A minibinder against a Marinobacterium phasin

The starting design was an 82-residue minibinder of two helices joined by a short loop, both lying along the mostly helical target. That target was a phasin from an unclassified Marinobacterium, or possibly one domain of it. Nobody measured binding here; every structure and outcome below came from computer prediction.

Target sequence: MFQDMTKLFEQSVESFQELAKVQQEMLQRITNQQIEYTQQCIQATMNQANSLQGLKSPEEFIEAQKEYTQRLEAALKAAAEQNMKTVQNAQEEIQKIASQSMGGK

Starting binder sequence: SEFIIIAFFYVMAQLEFTFIIGIMLLTYLLSMVDDNGEDKLKDKLIEAMEKIDKEFQKAKKKLVELLDKLIDEDDEDDDDDD

The two are predicted to dock like this:
């Protein structure tokens, strides 16, 4: 009986350590993605500001803003998709860890 | 000339909005990273936020210089009747 409780405790500690690792990896990926997204947005906005120097007509500005908006939208969609994928992968790993703990050794 | 001035302030607003949202999200993540004891990630995030702040300050300065240049050219064209 005491050996069984010790073994269950050790398995619980191992499962907790695996869950903590999944969470840490998820935070790393989300953080890196947010850093990159923020830098991309600032750079894209500065590039748009630079285009004001050569601007000859309102039509040129409207086209430049359309391209800028499309670029920001594409970057936002890519970042959101990557973050959703990161969360989904973490959820799948958590389910695997839970199944291994229930199904035994 | 009016459309250029309007366009300039619109881009200025976009720059400010992008920076504010970006820094707010990174600060929120910094709180989460600090709670999880990820020291390497915390240091990387702080360094990235400092770099982003420097890039933003450079962008604002350059944008103001561009506006001053555009206004000076406009005034010269108006006064050049002689």
């Amino acid at each position: 009986m005491f050996q069984d409780m010790t073994k269950l405790f050790e398995q619980s500690v191992e499962s907790f350590q695996e869950l903590a690792k999944v969470q840490q990896e998820m935070l790393q990926r989300i953080t890196n993605q947010q850093i990159e997204y923020t830098q991309q947005c600032i750079q894209a906005t500065m590039n748009q500001a630079n285009s004001l120097q050569g601007l000859k007509s309102p039509e040129e500005f409207i086209e430049a803003q359309k391209e800028y908006t499309q670029r920001l939208e594409a970057a936002l969609k890519a970042a959101a998709e990557q973050n959703m994928k990161t969360v989904q992968n973490a959820q799948e790993e958590i389910q695997k860890i839970a199944s291994q703990s229930m199904g035994g050794k | 000339s009016e459309f250029i001035i309007i366009a300039f302030f619109y881009v200025m607003a976009q720059l400010e909005f992008t920076f504010i949202i970006g820094i707010m999200l990174l600060t929120y993540l910094l709180s989460m990273v600090d709670d999880n004891g990820e020291d390497k990630l915390k240091d990387k995030l702080i360094e990235a936020m400092e770099k982003i702040d420097k890039e933003f300050q450079k962008a604002k300065k350059k944008l103001v210089e561009l506006l001053d240049k555009l206004i000076d050219e406009d005034d010269e064209d108006d006064d050049d009747d002689d």

The binder's first helix began with F3 against the target's L55–P58 turn, passed target F61, L52, A49 and T45, and ended near target Q23 and L27. The second helix ran back along target T31, I35, Q39, M46 and Q53. A script chose the edits, applying each set to the best design so far, called the incumbent. Edited positions always belong to the binder.

The first design was F8→Y/E38→L/K44→Y. F8 had rested on target L52, E38 in the loop had touched target Q24, and K44 had hydrogen-bonded to target N32. Per the prediction, these edits appeared to compromise binding severely, and the start remained the incumbent. The model could not place the binder with confidence, so there were no new contacts to read and no way to assign blame.

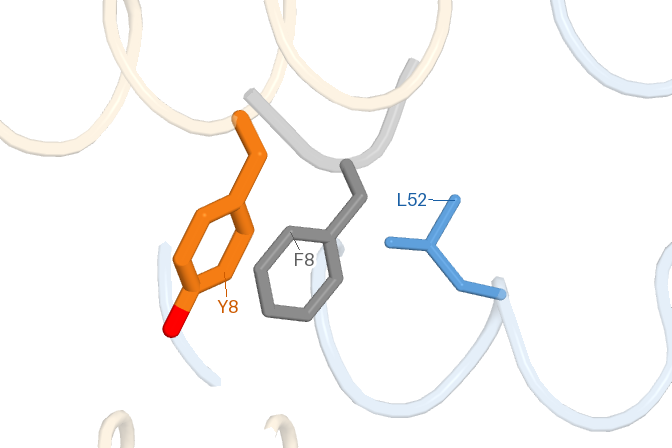
F8→Y, laid onto the earlier design's pose beside target L52, with the old side chain gray, the new one orange and target residues blue. Dashes in these pictures mark polar contacts in a single prediction; some don't hold up in repeat predictions, and the text doesn't count them.

Next came I4→K, near the start of the first helix, where isoleucine had only grazed target L55. Under this edit, predicted affinity moved upward, and K4 was carried forward. The lysine settled against L55. Its long aliphatic stem probably reached the leucine better than a short branched side chain could, while its charged tip could stay near solvent.

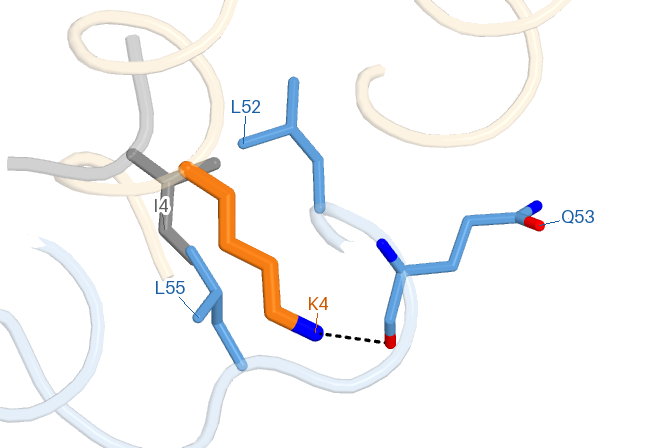
I4→K with target L52, Q53 and L55.

L15→F/E38→Q changed a first-helix leucine lying on target T45 and the loop glutamate beside target Q24. Computed for this pair was weaker binding, and it was dropped. F15 reached target I42 as well as T45, and Q38 stayed on Q24. However, binder T18 lost I42 and binder K62 lost a hydrogen bond to target N50. The ring may have displaced its neighbor, though neither edit was tested alone.

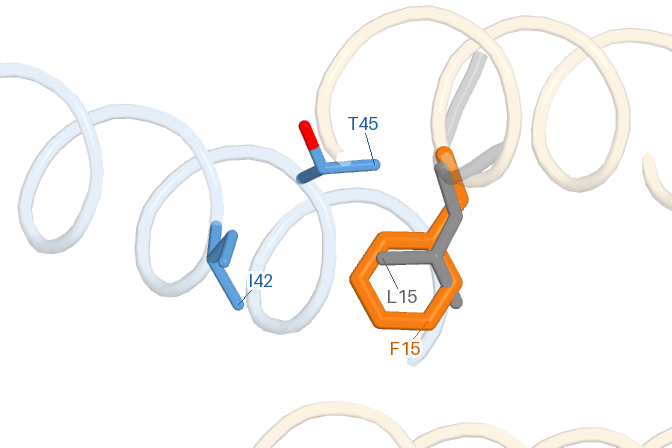
L15→F with target I42 and T45.

In M32→I/E38→L, the methionine had sat on target L27 and the glutamate on target Q24. The thing to know about this design is that it strengthened the predicted interaction, becoming the incumbent. I32 kept L27, and L38 touched both Q24 and L27, although binder K62 lost its bond to target N50. Gathering nonpolar side chains around the target leucine plausibly helped, but the credit belonged to the pair.

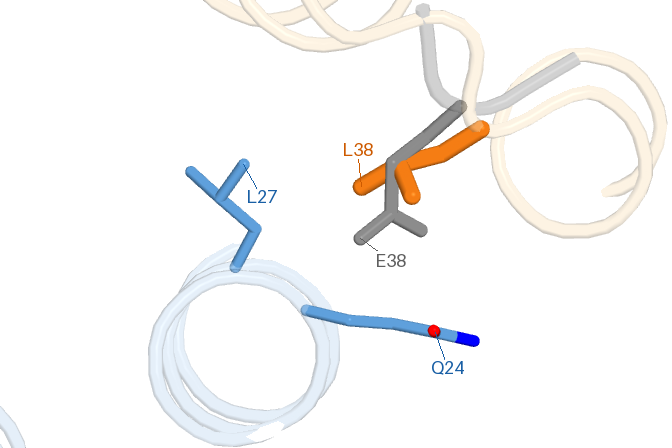
E38→L with target Q24 and L27.

F3→A/E16→D involved a ring that had covered target L55, K56, S57 and P58, and a glutamate with no lasting target contact. In the model, the edits appeared to compromise binding and were not kept. A3 reached only P58, and D16 still had no steady partner. Nearby contacts shifted, with binder K4 leaving target L55 and binder A7 and Y10 leaving target F61. Removing the ring probably unsettled this end, though aspartate's poorer helix propensity could have contributed.

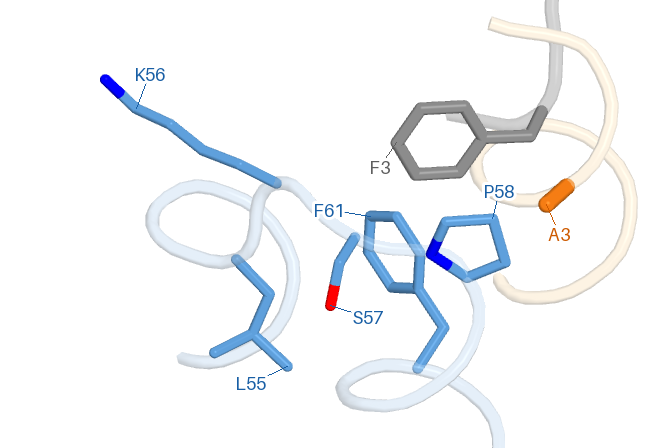
F3→A with target L55, K56, S57, P58 and F61.

F3→W/Y10→D/K51→Q altered the same ring on the target's turn, a tyrosine lying on target F61 and Q65, and a second-helix lysine that brushed target Q39. Under these edits, predicted affinity hardly moved, so the incumbent stayed. W3 covered the turn and added F61, D10 gave up its packing for a hydrogen bond to Q65, and Q51 remained marginal. Binder K4 lost target L55. Gains and losses may have canceled, but a larger aromatic at position 3 seemed tolerable.

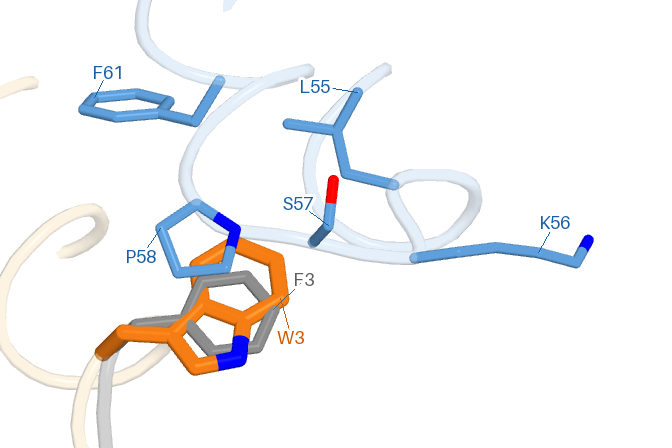
F3→W with target L55, K56, S57, P58 and F61.

V11→L lengthened a first-helix side chain nestled among target A49, L52 and F61. The computed result was weaker binding, and valine was retained. L11 touched Q48 and A49 but neither L52 nor F61, and binder K4, Q14 and T18 each lost a contact. The site apparently suited a compact side chain, with leucine's extra length disturbing the fit along the helix.

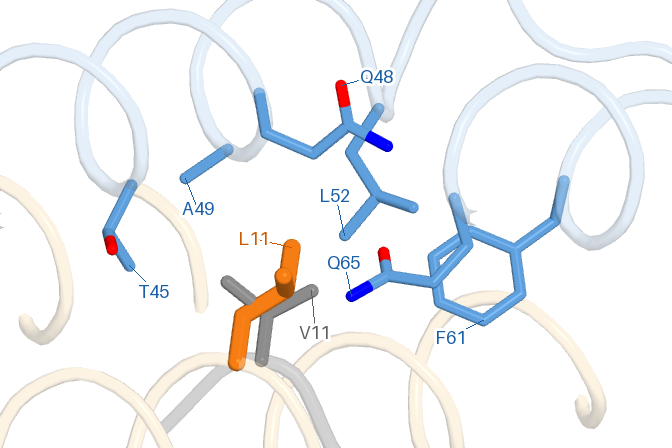
V11→L with target T45, Q48, A49, L52, F61 and Q65.

L26→F put a ring where a first-helix leucine had met target Q34 and I35. The thing to know is that it weakened the modelled interaction and was set aside. F26 kept both partners and added target T38, and binder E55 gained a hydrogen bond to target Q39. Yet binder V11, T18 and L45 lost their respective contacts with target L52, I42 and I35. The added bulk probably cost more in packing elsewhere than it gained locally.

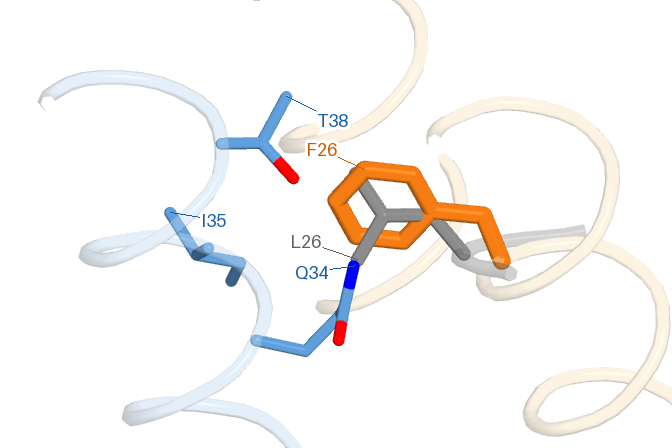
L26→F with target Q34, I35 and T38.

A7→V/L41→M/K69→R spanned both helices. A7 had touched target F61, L41 had lain across target L27, Q28 and T31, and K69 had skimmed target Q53. Per the calculation, the trio appeared to compromise binding and was discarded. V7 added target L52, M41 exchanged T31 for Q24, and R69 stayed peripheral. Losing the leucine's fit against T31 might have mattered, but these modest changes offered no clear explanation.

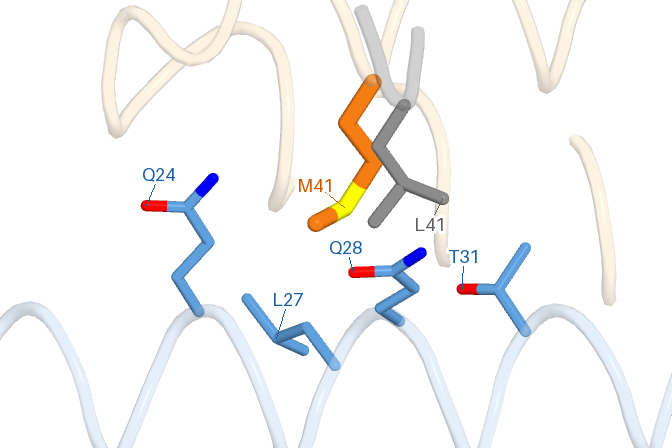
L41→M with target Q24, L27, Q28 and T31.

L29→M/L45→Y replaced one leucine on each helix, the first on target Q34 and the second on target T31 and I35. Under this pair, predicted affinity moved sharply downward, and both leucines stayed. M29 shifted to target I30, while Y45 hydrogen-bonded to T31 but left I35. Binder I32 and L38 both lost target L27, and binder L41 lost T31. Despite new contacts farther along the second helix, the cluster near the loop had loosened, perhaps because tyrosine was too large.

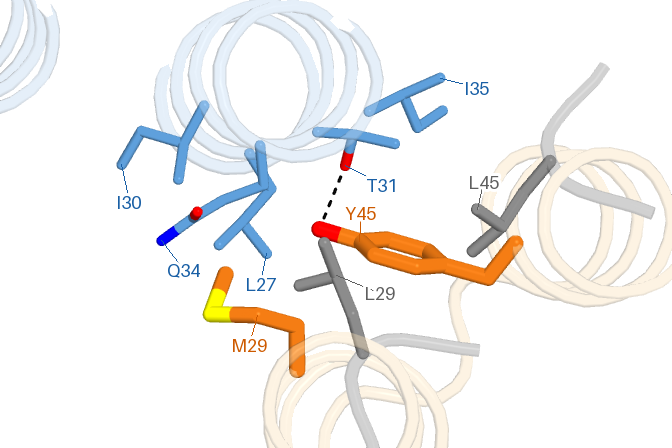
L45→Y and L29→M with target L27, I30, T31, Q34 and I35.

In L26→I/A48→V/A59→S, the leucine had contacted target Q34 and I35, A48 had faced I35, and A59 had faced target M46. Computed for this design was much weaker binding, so it went no further. I26 had no steady target contact, V48 and S59 kept their partners, and binder L63 lost target A49. With the phenylalanine result, this suggested that position 26 needed leucine's particular shape, although the other two edits could share the blame.

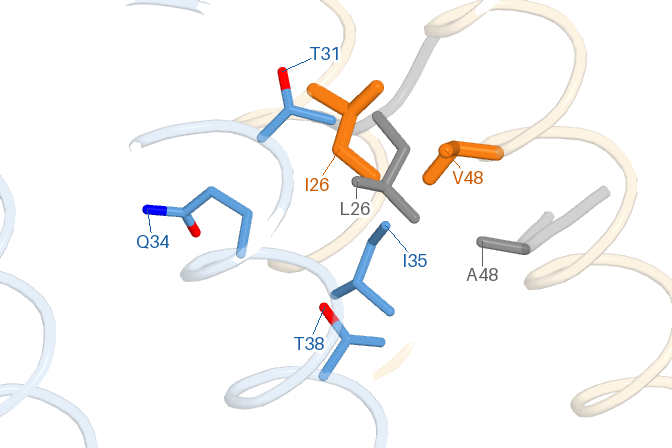
L26→I and A48→V with target T31, Q34, I35 and T38.

T18→K/L45→I changed a first-helix threonine on target C41 and I42 and the second-helix leucine on target T31 and I35. The thing to know about these edits is that they strengthened the predicted interaction, and both joined the incumbent. K18 kept only C41 and I45 only T31, while binder L15 picked up I42 and binder L63 moved from target A49 to M46. The helices may have seated more comfortably, but the contacts did not make the gain obvious.

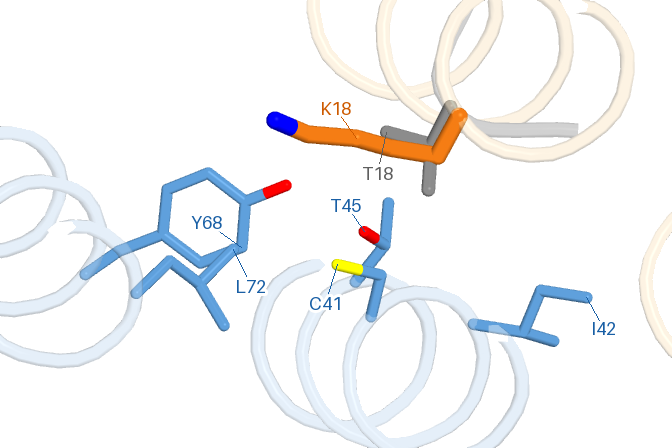
T18→K with target C41, I42, T45, Y68 and L72.

F3→A was then made alone, removing the ring from target L55, K56, S57 and P58. According to the model, it appeared to compromise binding drastically and was rejected. No reliable bound arrangement emerged. The penalty exceeded that of the earlier alanine design, made on a different incumbent, but both losses and the tolerance of tryptophan pointed to an aromatic anchor at this turn.

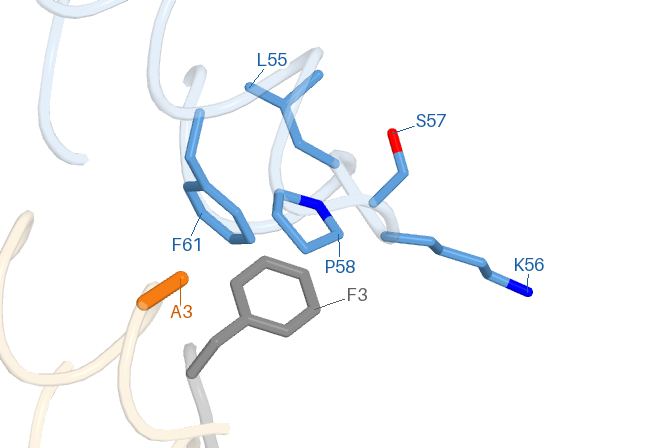
F3→A with target L55, K56, S57, P58 and F61.

Q14→V/L25→R altered two first-helix residues. Q14 had hydrogen-bonded to target Q65 and leaned on target Y68, and L25 had lain against target Q34. Under these edits, modelled affinity fell steeply, leaving the incumbent in place. V14 still touched Y68 and R25 still touched Q34, but the bond to Q65 was gone. Valine cannot form such a bond with its side chain, which was a likely cost, although the new arginine might also have hurt.

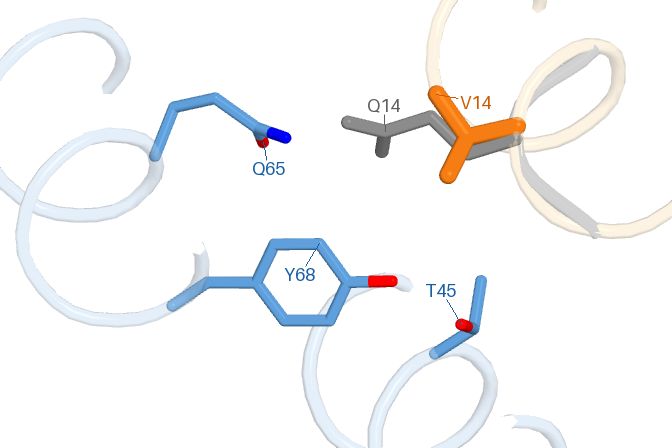
Q14→V with target T45, Q65 and Y68.

V11→L/L25→R combined that arginine, replacing the leucine on target Q34, with a change to the valine then touching target A49 and F61. The computation gave weaker binding, and neither edit was kept. L11 met target Q48, A49 and L52 but not F61, and R25 stayed on Q34. Binder Y10 also lost F61 and binder Q14 lost its bond to target Q65. As before, leucine at 11 seemed to disturb its neighbors; the arginine's share was unclear.

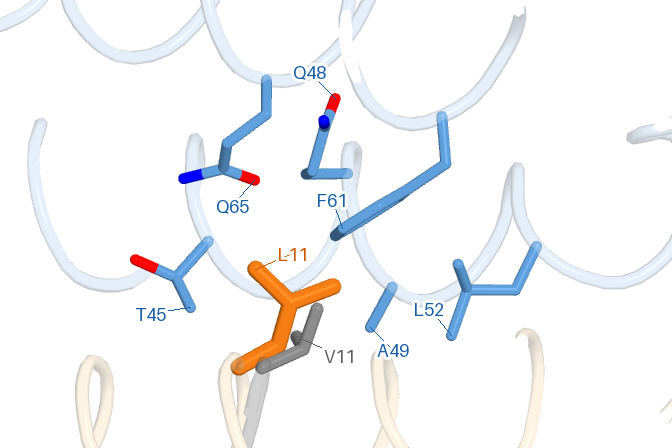
V11→L with target T45, Q48, A49, L52, F61 and Q65.

F8→Y/K44→Y revisited the phenylalanine on target L52 and the lysine bonded to target N32. The thing to know about this pair is that it greatly weakened the predicted interaction and was abandoned. Again the binder had no trustworthy placement. Since the incumbent already accommodated L38, the tyrosines probably explained the first design's result too. A hydroxyl in a nonpolar site or the loss of the N32 bond could each have been responsible.

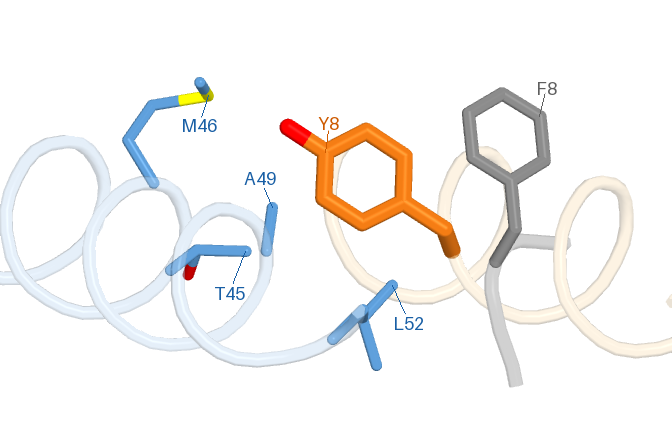
F8→Y, laid onto the earlier design's pose, with target T45, M46, A49 and L52.

V33→A/N36→L/K62→E changed a valine with no persistent target contact, an asparagine hydrogen-bonded to target Q23 at the end of the first helix, and a second-helix lysine on target M46. Per the prediction, the edits appeared to boost binding, and all were adopted. L36 lay against Q23, A33 remained without a partner, and E62 only brushed M46. Binder L29 gained target T31, and binder E55 hydrogen-bonded to target Q39. Leucine may have extended the nonpolar cluster near the loop, and both it and alanine favor helices, but no edit was isolated.

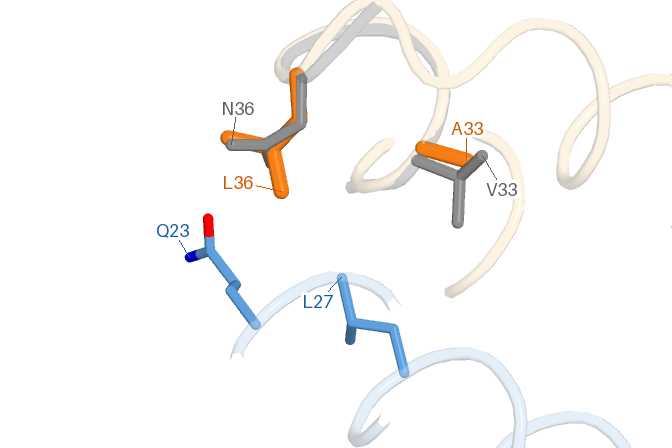
N36→L and V33→A with target Q23 and L27.

Q14→V/L66→M changed the glutamine on target Q65 and Y68 and a second-helix leucine on target A49 and Q53. Under this pair, predicted affinity dropped far below the incumbent's. V14 kept Y68 without the Q65 bond, and M66 merely grazed target M46, A49, N50 and Q53. A few contacts formed elsewhere, but binder F3 and K4 both came off target L55, including K4's hydrogen bond to its backbone. Two large losses with V14 implicated that edit, though it always had a companion.

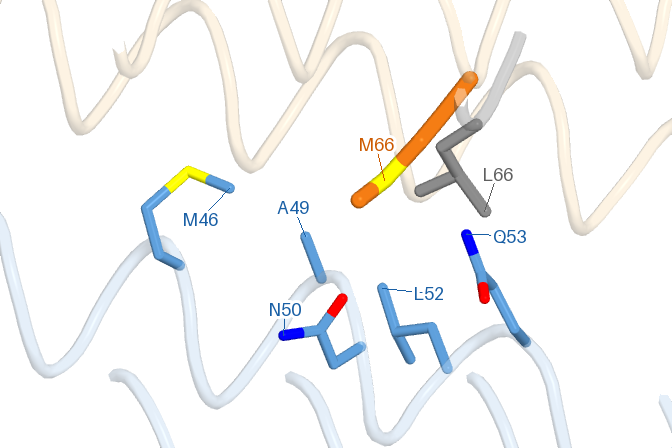
L66→M with target M46, A49, N50, L52 and Q53.

The best design overall carried I4→K/T18→K/M32→I/V33→A/N36→L/E38→L/L45→I/K62→E. It was predicted to bind far better than the start, with a confidently modelled interface.

Final binder sequence: SEFKIIAFFYVMAQLEFKFIIGIMLLTYLLSIADDLGLDKLKDKIIEAMEKIDKEFQKAKKELVELLDKLIDEDDEDDDDDD

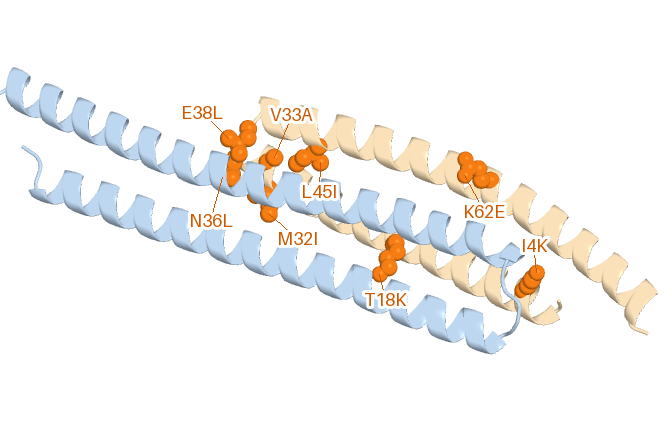
The whole final complex, with the target pale blue, the binder pale orange and side chains that differ from the start as orange spheres.

Taken together, the predictions favored an aromatic residue at binder position 3 on the target's L55–P58 turn, with lysine at 4 lying on target L55 and bonding to the backbone of Q53 and L55. They favored compact valine at 11 against target A49 and F61, and leucine at 26 against target Q34 and I35. Evidence from combined edits also supported binder F8 on target L52, binder Q14 bonded to target Q65, and binder K44 bonded to target N32. Around the loop, the preferred designs presented aliphatic side chains at binder positions 29, 32, 36, 38, 41 and 45 to the target surface from Q23 to Q34.

The predictions disfavored stripping the ring from position 3, enlarging 11 or 26, and introducing tyrosines at 8 and 44 together. Designs with valine at 14, isoleucine at 26 or tyrosine at 45 also fared poorly. On this target, a side chain that fitted without displacing its neighbors generally did better in the model than a larger one that touched more.